# Substitutions in a nanobody directed at a DsrE family protein

The binder, a nanobody (VHH), covers a surface of a DsrE family protein where helices, strands and loops bring acidic side chains together with a few hydrophobic ones. All structures and outcomes below are computed, and no affinity is measured.

Target sequence: MSGTADSDVDSLGIVLETADPERAWNAFRLGITALEDGKDVSVFLLGEGVEAEEITDHDEFDVRARMEAFDEAGGQLLACGTCLEIRNSEGSDVCPVSTMSDLLDVVTTSDRVLTIG

Starting binder: QVQLVESGGGLVQAGGSLRLSCAASERKANFQNMGWFRQAPGKEREFVAAIARRDGSTDYADSVKGRFTISRDNNKNTISLQMNSLKPEDTAVYYCAASYLPLVPLTERRARHWGQGTQVTVSS

Predicted structure:
């Protein structure tokens, strides 16, 4: 074990590209776990991922509840504006509308980035 | 773990000035937002000022606008708060705070890195 990779990771970016209930739910669970571990975390909803905030009544995977907990715990939650517009959807107070320039900022300033598609 | 260390607090007469400084314990810490909060006795901690690393944009609480100026030295990963025209109601413990998040305001729930605080006392 090098003492550099794990001990030097202070921020995490998650790009969520799917509205699959289980995968979206787990993306936010990972985000919350990382926040609890003391990391700063961004989740950016992209493509079909912008639909994840509409998952509210799922018996096993209540994505909306996880999103709200993520925001309350201090996470940064953003959604692709163009992706929402294509779907005739609006952003929310929890998940403000954002741009590709904002995604680039998340990608270039996070110590680690992963995608969940 | 990166620590934030405040300095520059003290006792000053009303109308006077103080300059607070805050430095990260490791120069390579890539904080995207840094700022100041304060807590007066019997009150909740409140936001004072913040500065973004990306573009240097600043934000201030209404109660300090025009009197306080935040600045950042990106080479040293330090910030300063110049406090002018101080009033007794500015008396508080001032805390340096920071976040690695680039795009959201520095708020108490998003500031995950805090200093120990420095006392500022403004006498009348």
């Amino acid at each position: 074990m090098s003492g550099t990779a794990d001990s030097d990771v202070d921020s995490l970016g998650i790009v969520l590209e799917t509205a699959d209930p289980e995968r979206a739910w787990n993306a936010f669970r990972l985000g919350i776990t990382a926040l609890e571990d003391g990391k700063d975390v961004s989740v950016f909803l992209l493509g079909e991922g912008v639909e994840a905030e509409e998952i509210t009544d799922h018996d096993e995977f209540d994505v909306r509840a996880r999103m709200e907990a993520f925001d309350e715990a201090g996470g940064q939650l953003l959604a692709c504006g163009t992706c929402l517009e294509i779907r005739n959807s609006e952003g929310s107070d929890v998940c403000p509308v954002s741009t590709m320039s904002d995604l680039l900022d998340v990608v270039t300033t996070s110590d680690r980035v992963l995608t969940i598609g | 773990q990166v620590q934030l260390v405040e300095s520059g607090g003290g006792l000053v007469q009303a109308g006077g000035s103080l300059r607070l400084s805050c430095a990260a314990s490791e120069r390579k810490a890539n904080f995207q937002n840094m700022g100041w909060f304060r807590q007066a006795p019997g009150k909740e901690r409140e936001f004072v000022a913040a500065i973004a690393r990306r573009d240097g944009s600043t934000d201030y609480a209404d109660s300090v606008k025009g009197r306080f100026t935040i600045s950042r030295d990106n080479n040293k990963n330090t910030i300063s708060l110049q406090m002018n025209s101080l009033k007794p109601e500015d008396t508080a413990v001032y805390y340096c705070a920071a976040s690695y998040l680039p795009l959201v305001p520095l708020t108490e729930r998003r500031a995950r890195h805090w200093g120990q605080g420095t006392q500022v006392t403004v006498s009348s």

Residues are numbered sequentially along each chain, not by an antibody scheme. The binder's CDR3 makes most of the initial contacts, joined by its Gln32 in CDR1 and Arg54 in CDR2. Each mutant is made from, and compared with, the best design so far.

1. With R112Y in place, the binder is predicted to fall far short of the starting design. Its Arg112, in CDR3, forms a salt bridge with target Asp40, lies against target Leu35 and hydrogen-bonds to the target backbone at Leu35, Lys39 and Ala73. Tyrosine lacks the charge and the multiple hydrogen-bond donors, which may explain why no reliable pose emerges.

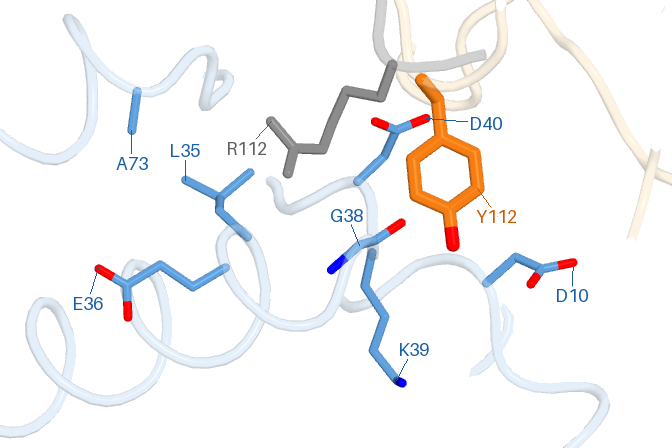
R112Y overlaid on the earlier pose near target Leu35, Lys39, Asp40 and Ala73, with the old side chain gray, the new one orange and target residues blue. In every panel, a dashed line is a polar contact in that particular model; some don't hold up in repeat predictions, and the text doesn't count them.

2. When S99H is introduced into CDR3, predicted binding holds steady. Serine and histidine both only graze target Asp40. Binder Pro102 gains contact with target Asp105, while binder Arg112 loses its hydrogen bond to the backbone of target Lys39. The substitution is not kept.

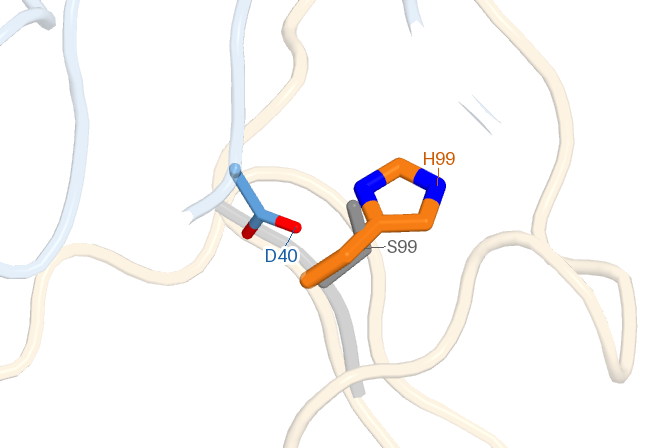
S99H beside target Asp40.

3. For the Q32Y mutant, predicted binding deteriorates sharply. Binder Gln32 rests against target Thr109, on a helix, and with tyrosine the complex cannot be placed confidently. The rigid ring may fit poorly where a flexible amide sits, although one contact hardly explains so large a loss.

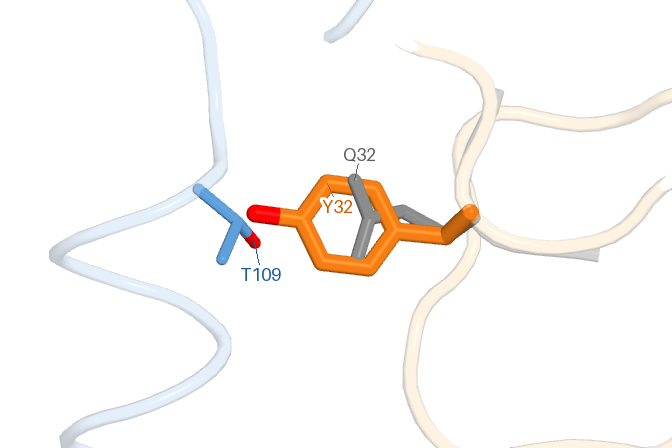
Q32Y beside target Thr109.

4. With Y100W, P102S and R110W together in CDR3, the binder is expected to underperform badly, and its pose is uncertain. Binder Tyr100 hydrogen-bonds to target Asp10 and packs against target Asp10 and Asp40, binder Arg110 pairs with target Asp71, and binder Pro102 lies at the fringe of the interface. The mutant gives up a hydroxyl, a positive charge and a backbone restraint at once, so no single cause can be assigned.

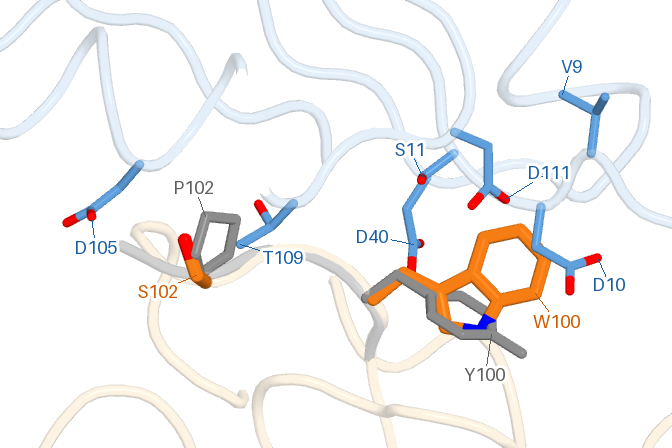
Y100W and P102S overlaid on the earlier pose near target Asp10, Asp40, Asp105 and Thr109.

5. When L101W, V104T and R112F are introduced, predicted binding declines steeply, leaving no dependable pose. Binder Leu101 lies against target Asp40, Val41 and Gln76, and binder Val104 against target Gln76. Given mutant 1, losing the arginine could be enough, so little can be inferred about the other two substitutions.

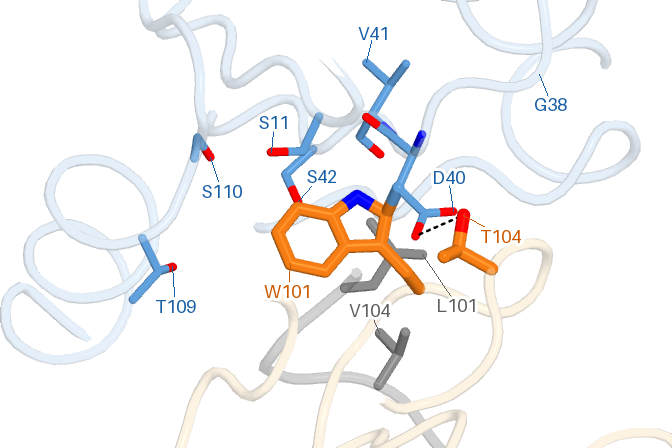
L101W and V104T, shown with target Asp40, Val41 and Ser42.

6. For the mutant carrying N30S, Y100K and V104I, modelled binding deteriorates. Binder Asn30, in CDR1, only brushes target Thr109, and isoleucine adds bulk beside target Gln76. Lysine might suit target Asp10 and Asp40 in charge, but it lacks the flat ring that binder Tyr100 lays against them. With three changes and an unresolved pose, the cause remains open.

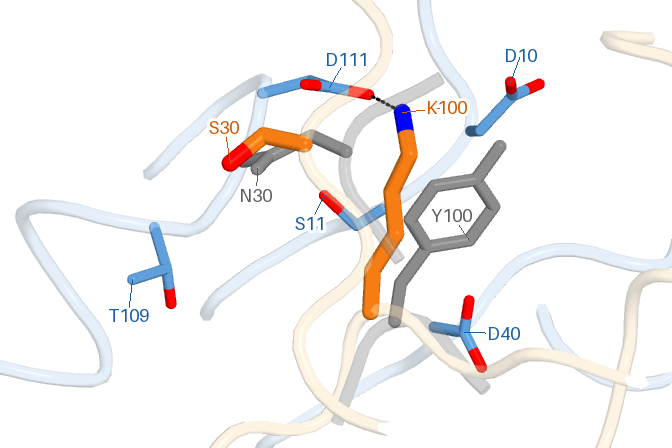
Y100K and N30S near target Asp10, Asp40 and Thr109.

7. With L103F in place, the binder is predicted to underperform the starting design. Its Leu103, in CDR3, packs against target Gln76, Leu78 and Asp102, and its backbone hydrogen-bonds to target Gln76. Phenylalanine is also hydrophobic but yields no trustworthy pose, suggesting that the ring is too large or the wrong shape here.

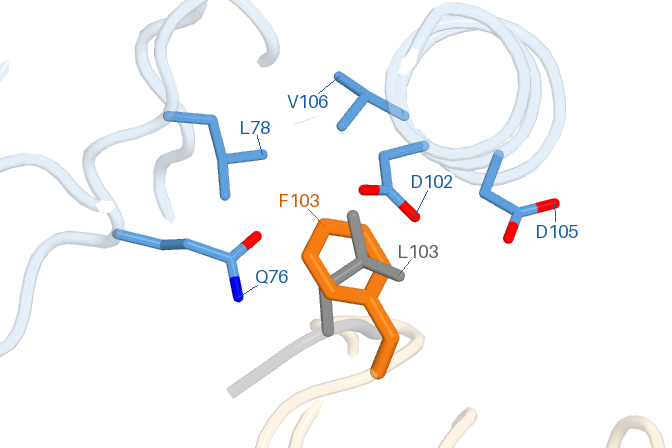
L103F near target Gln76, Leu78 and Asp102.

8. When R112L is introduced, predicted binding drops heavily and the pose becomes unreliable. Leucine could in principle pack against target Leu35, but it offers neither a charge for target Asp40 nor side-chain hydrogen bonds to the target backbone. Hydrophobic contact alone appears insufficient.

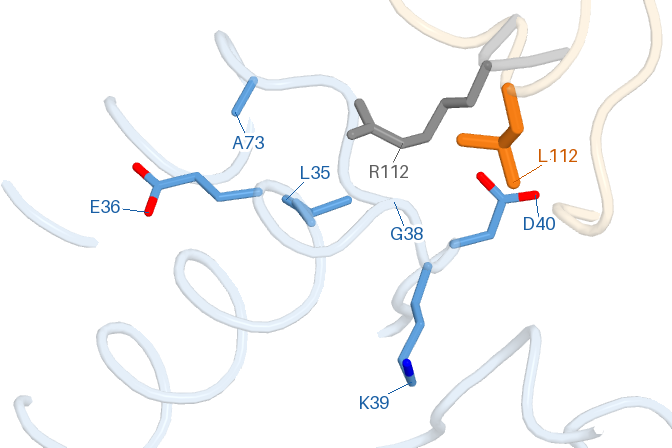
R112L overlaid on the earlier pose near target Leu35, Lys39, Asp40 and Ala73.

9. For the mutant combining R54K, L101Y and V104T, predicted binding improves. Binder Lys54 keeps the salt bridge to target Asp105 and also packs against it. Binder Tyr101 retains the leucine's contacts, extends to target Gly74 and Gly75, and hydrogen-bonds to the target backbone at Val41 and Gly74. Binder Thr104 keeps the backbone hydrogen bond to target Gln76 and trades packing for a further hydrogen bond.

Elsewhere, binder His113 gains a hydrogen bond to target Asp40 and binder Pro102 meets target Asp105, while binder Arg109 loses its bond to the backbone of target Asp71. The gain cannot be credited to any one substitution. All three are carried forward in the new best design so far.

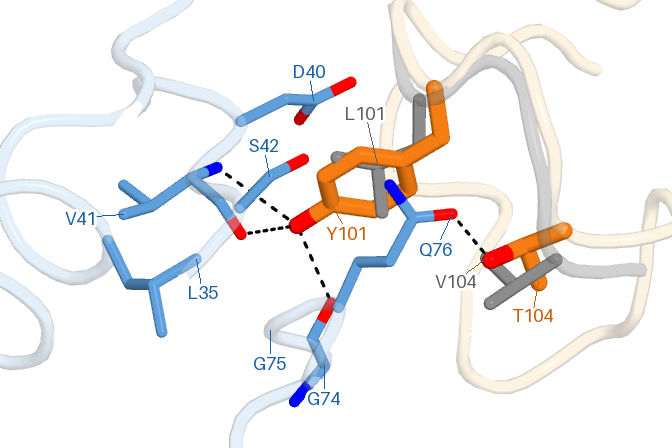
L101Y and V104T near target Asp40, Val41, Gly74, Gly75 and Gln76.

10. With R112L placed in this new background, the binder is predicted to lag far behind the best design so far. The arginine still pairs with target Asp40 and bonds to the target backbone at Leu35 and Lys39, and leucine again leaves the pose undefined. The contacts gained in mutant 9 apparently cannot compensate.

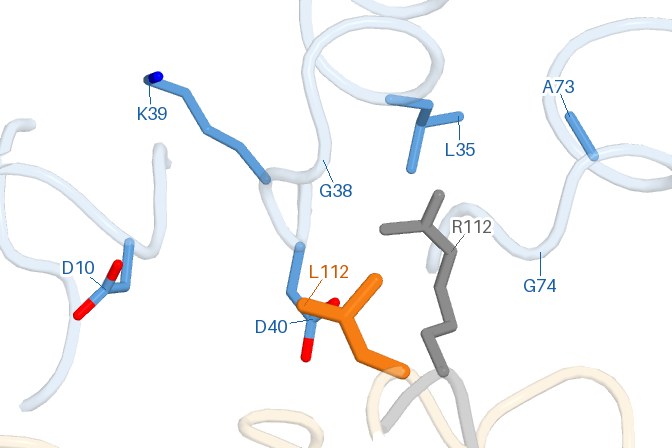
R112L overlaid on the preceding best design's pose near target Leu35, Lys39 and Asp40.

11. When S99Y is introduced, computed binding declines severely, with no convincing pose. Binder Ser99 has almost no contact with target Asp40, so lost contacts do not explain the result. Histidine is tolerated in the starting background, and the larger tyrosine may crowd the interface or disturb CDR3.

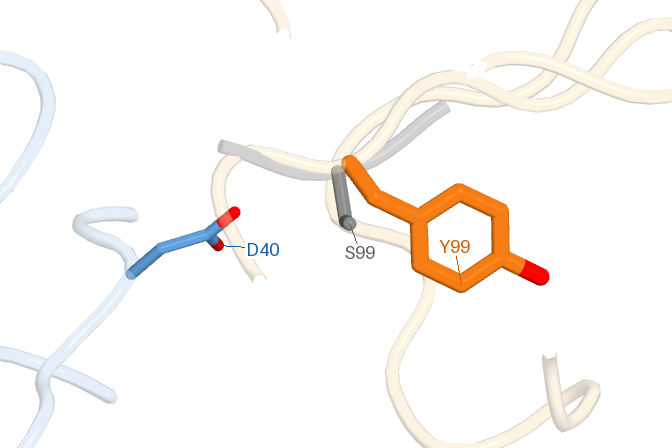
S99Y overlaid on the earlier pose beside target Asp40.

12. For the L103I mutant, binding is predicted to improve. In the best design so far, binder Leu103 touches target Leu78, Asp102 and Asp105; isoleucine keeps the first two and meets target Gln76 in place of Asp105. Binder Thr104 loses both hydrogen bonds to target Gln76, and binder Tyr101 loses packing on target Gly74. The contacts therefore do not readily explain the gain, though the branched side chain may fit better. L103I is kept.

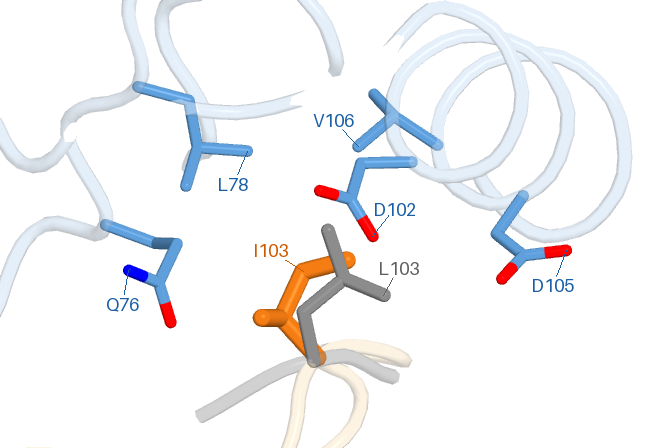
L103I near target Gln76, Leu78, Asp102 and Asp105.

13. With Y101I in place, the binder is expected to perform far worse than the best design so far. Of the tyrosine's contacts, only packing on target Asp40 survives, and the hydrogen bonds to the target backbone vanish. The pose shifts, separating binder Ile103 from target Leu78 and Asp102, and binder Pro102 from target Val106. The tyrosine's reach seems to help seat its neighbors.

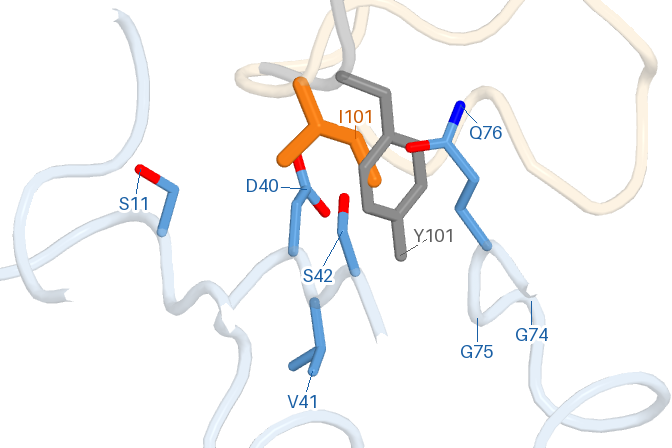
Y101I near target Asp40, Val41, Gly74, Gly75 and Gln76.

14. When Q32T, K54R and R112N are introduced, predicted binding falls steeply and no pose is well supported. Threonine shortens the side chain facing target Thr109, and arginine restores the original partner of target Asp105. Asparagine is polar but short and neutral, so it cannot form the salt bridge with target Asp40. Earlier mutants make this the likeliest cause, though it is not isolated here.

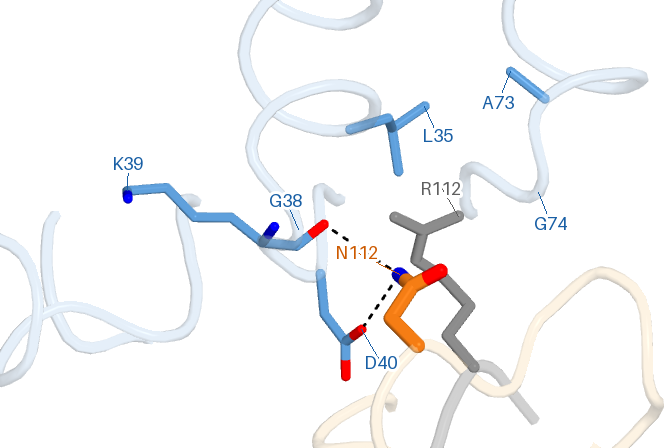
R112N near target Leu35, Lys39, Asp40 and Ala73.

15. For the T104V mutant, modelled binding improves. Binder Thr104 has no steady target contact at this stage, whereas the restored valine packs against target Gln76 and hydrogen-bonds to it through the backbone. Binder Ile103 gains its own backbone bond to target Gln76 and contact with target Asp105. Binder Tyr101 regains target Gly74, while binder Arg110 loses packing on target Gly75. A methyl in place of the hydroxyl appears to seat the loop better, and the substitution is kept.

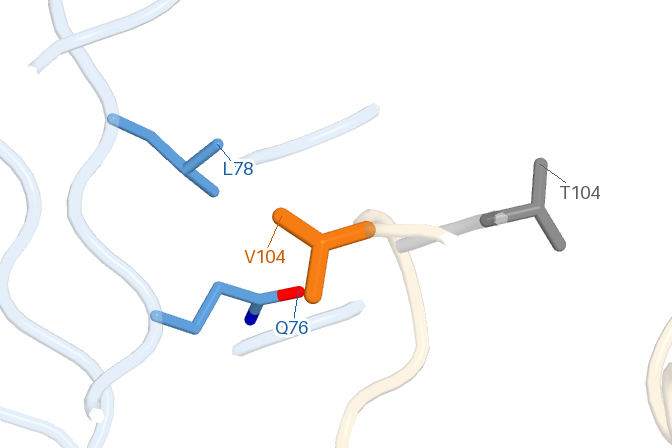
T104V near target Gln76 and Leu78, with the old binder overlaid on the new pose.

16. With Y101T in place, the binder is predicted to trail the best design so far by a wide margin. Threonine touches target Asp40 and hydrogen-bonds to target Gln76, but no longer reaches target Val41, Gly74 or Gly75. Binder Val104 loses its backbone bond to target Gln76, and the binder's Tyr100 and Ile103 lose contact with target Ser11 and Asp105, respectively. Binder Arg110 gains contact with target Gln76. A hydroxyl on a short side chain seems unable to replace the tyrosine.

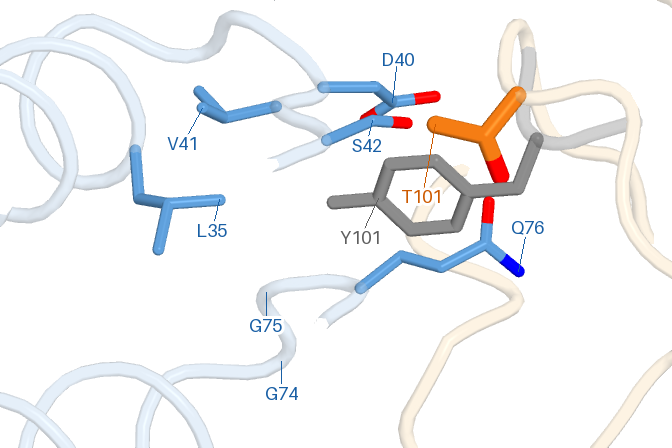
Y101T near target Asp40, Val41, Gly74, Gly75 and Gln76.

The best design overall is mutant 15, which differs from the start by R54K, L101Y and L103I. It is predicted to bind far better than the starting design, and its interface is modelled with moderate confidence.

Final binder: QVQLVESGGGLVQAGGSLRLSCAASERKANFQNMGWFRQAPGKEREFVAAIARKDGSTDYADSVKGRFTISRDNNKNTISLQMNSLKPEDTAVYYCAASYYPIVPLTERRARHWGQGTQVTVSS

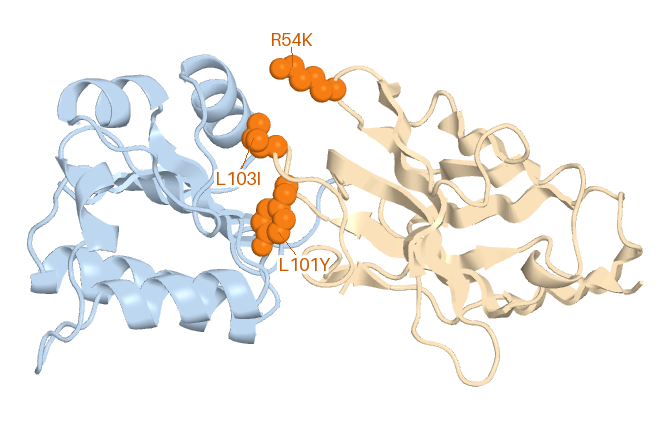
The whole final complex, with the target pale blue, the binder pale orange and the side chains that differ from the start as orange spheres.

The predictions favor a binder that meets this acidic surface with positive charges and hydrogen bonds to its exposed backbone. Binder position 112 calls for arginine, which does both around target Asp40. Binder Arg109 and Arg110 pair with target Asp71, and binder Lys54 with target Asp105, although none is tested alone. The same caveat applies to binder Tyr100, against target Asp10 and Asp40.

At binder position 101, the predictions favor tyrosine, long enough to bond to the target backbone at Val41 and Gly74. Beside target Gln76 and Leu78, they favor compact aliphatic residues: isoleucine at binder position 103 and valine at 104. They disfavor neutral replacements at binder position 112, short β-branched residues at 101, phenylalanine at 103, and tyrosine at 32 or 99.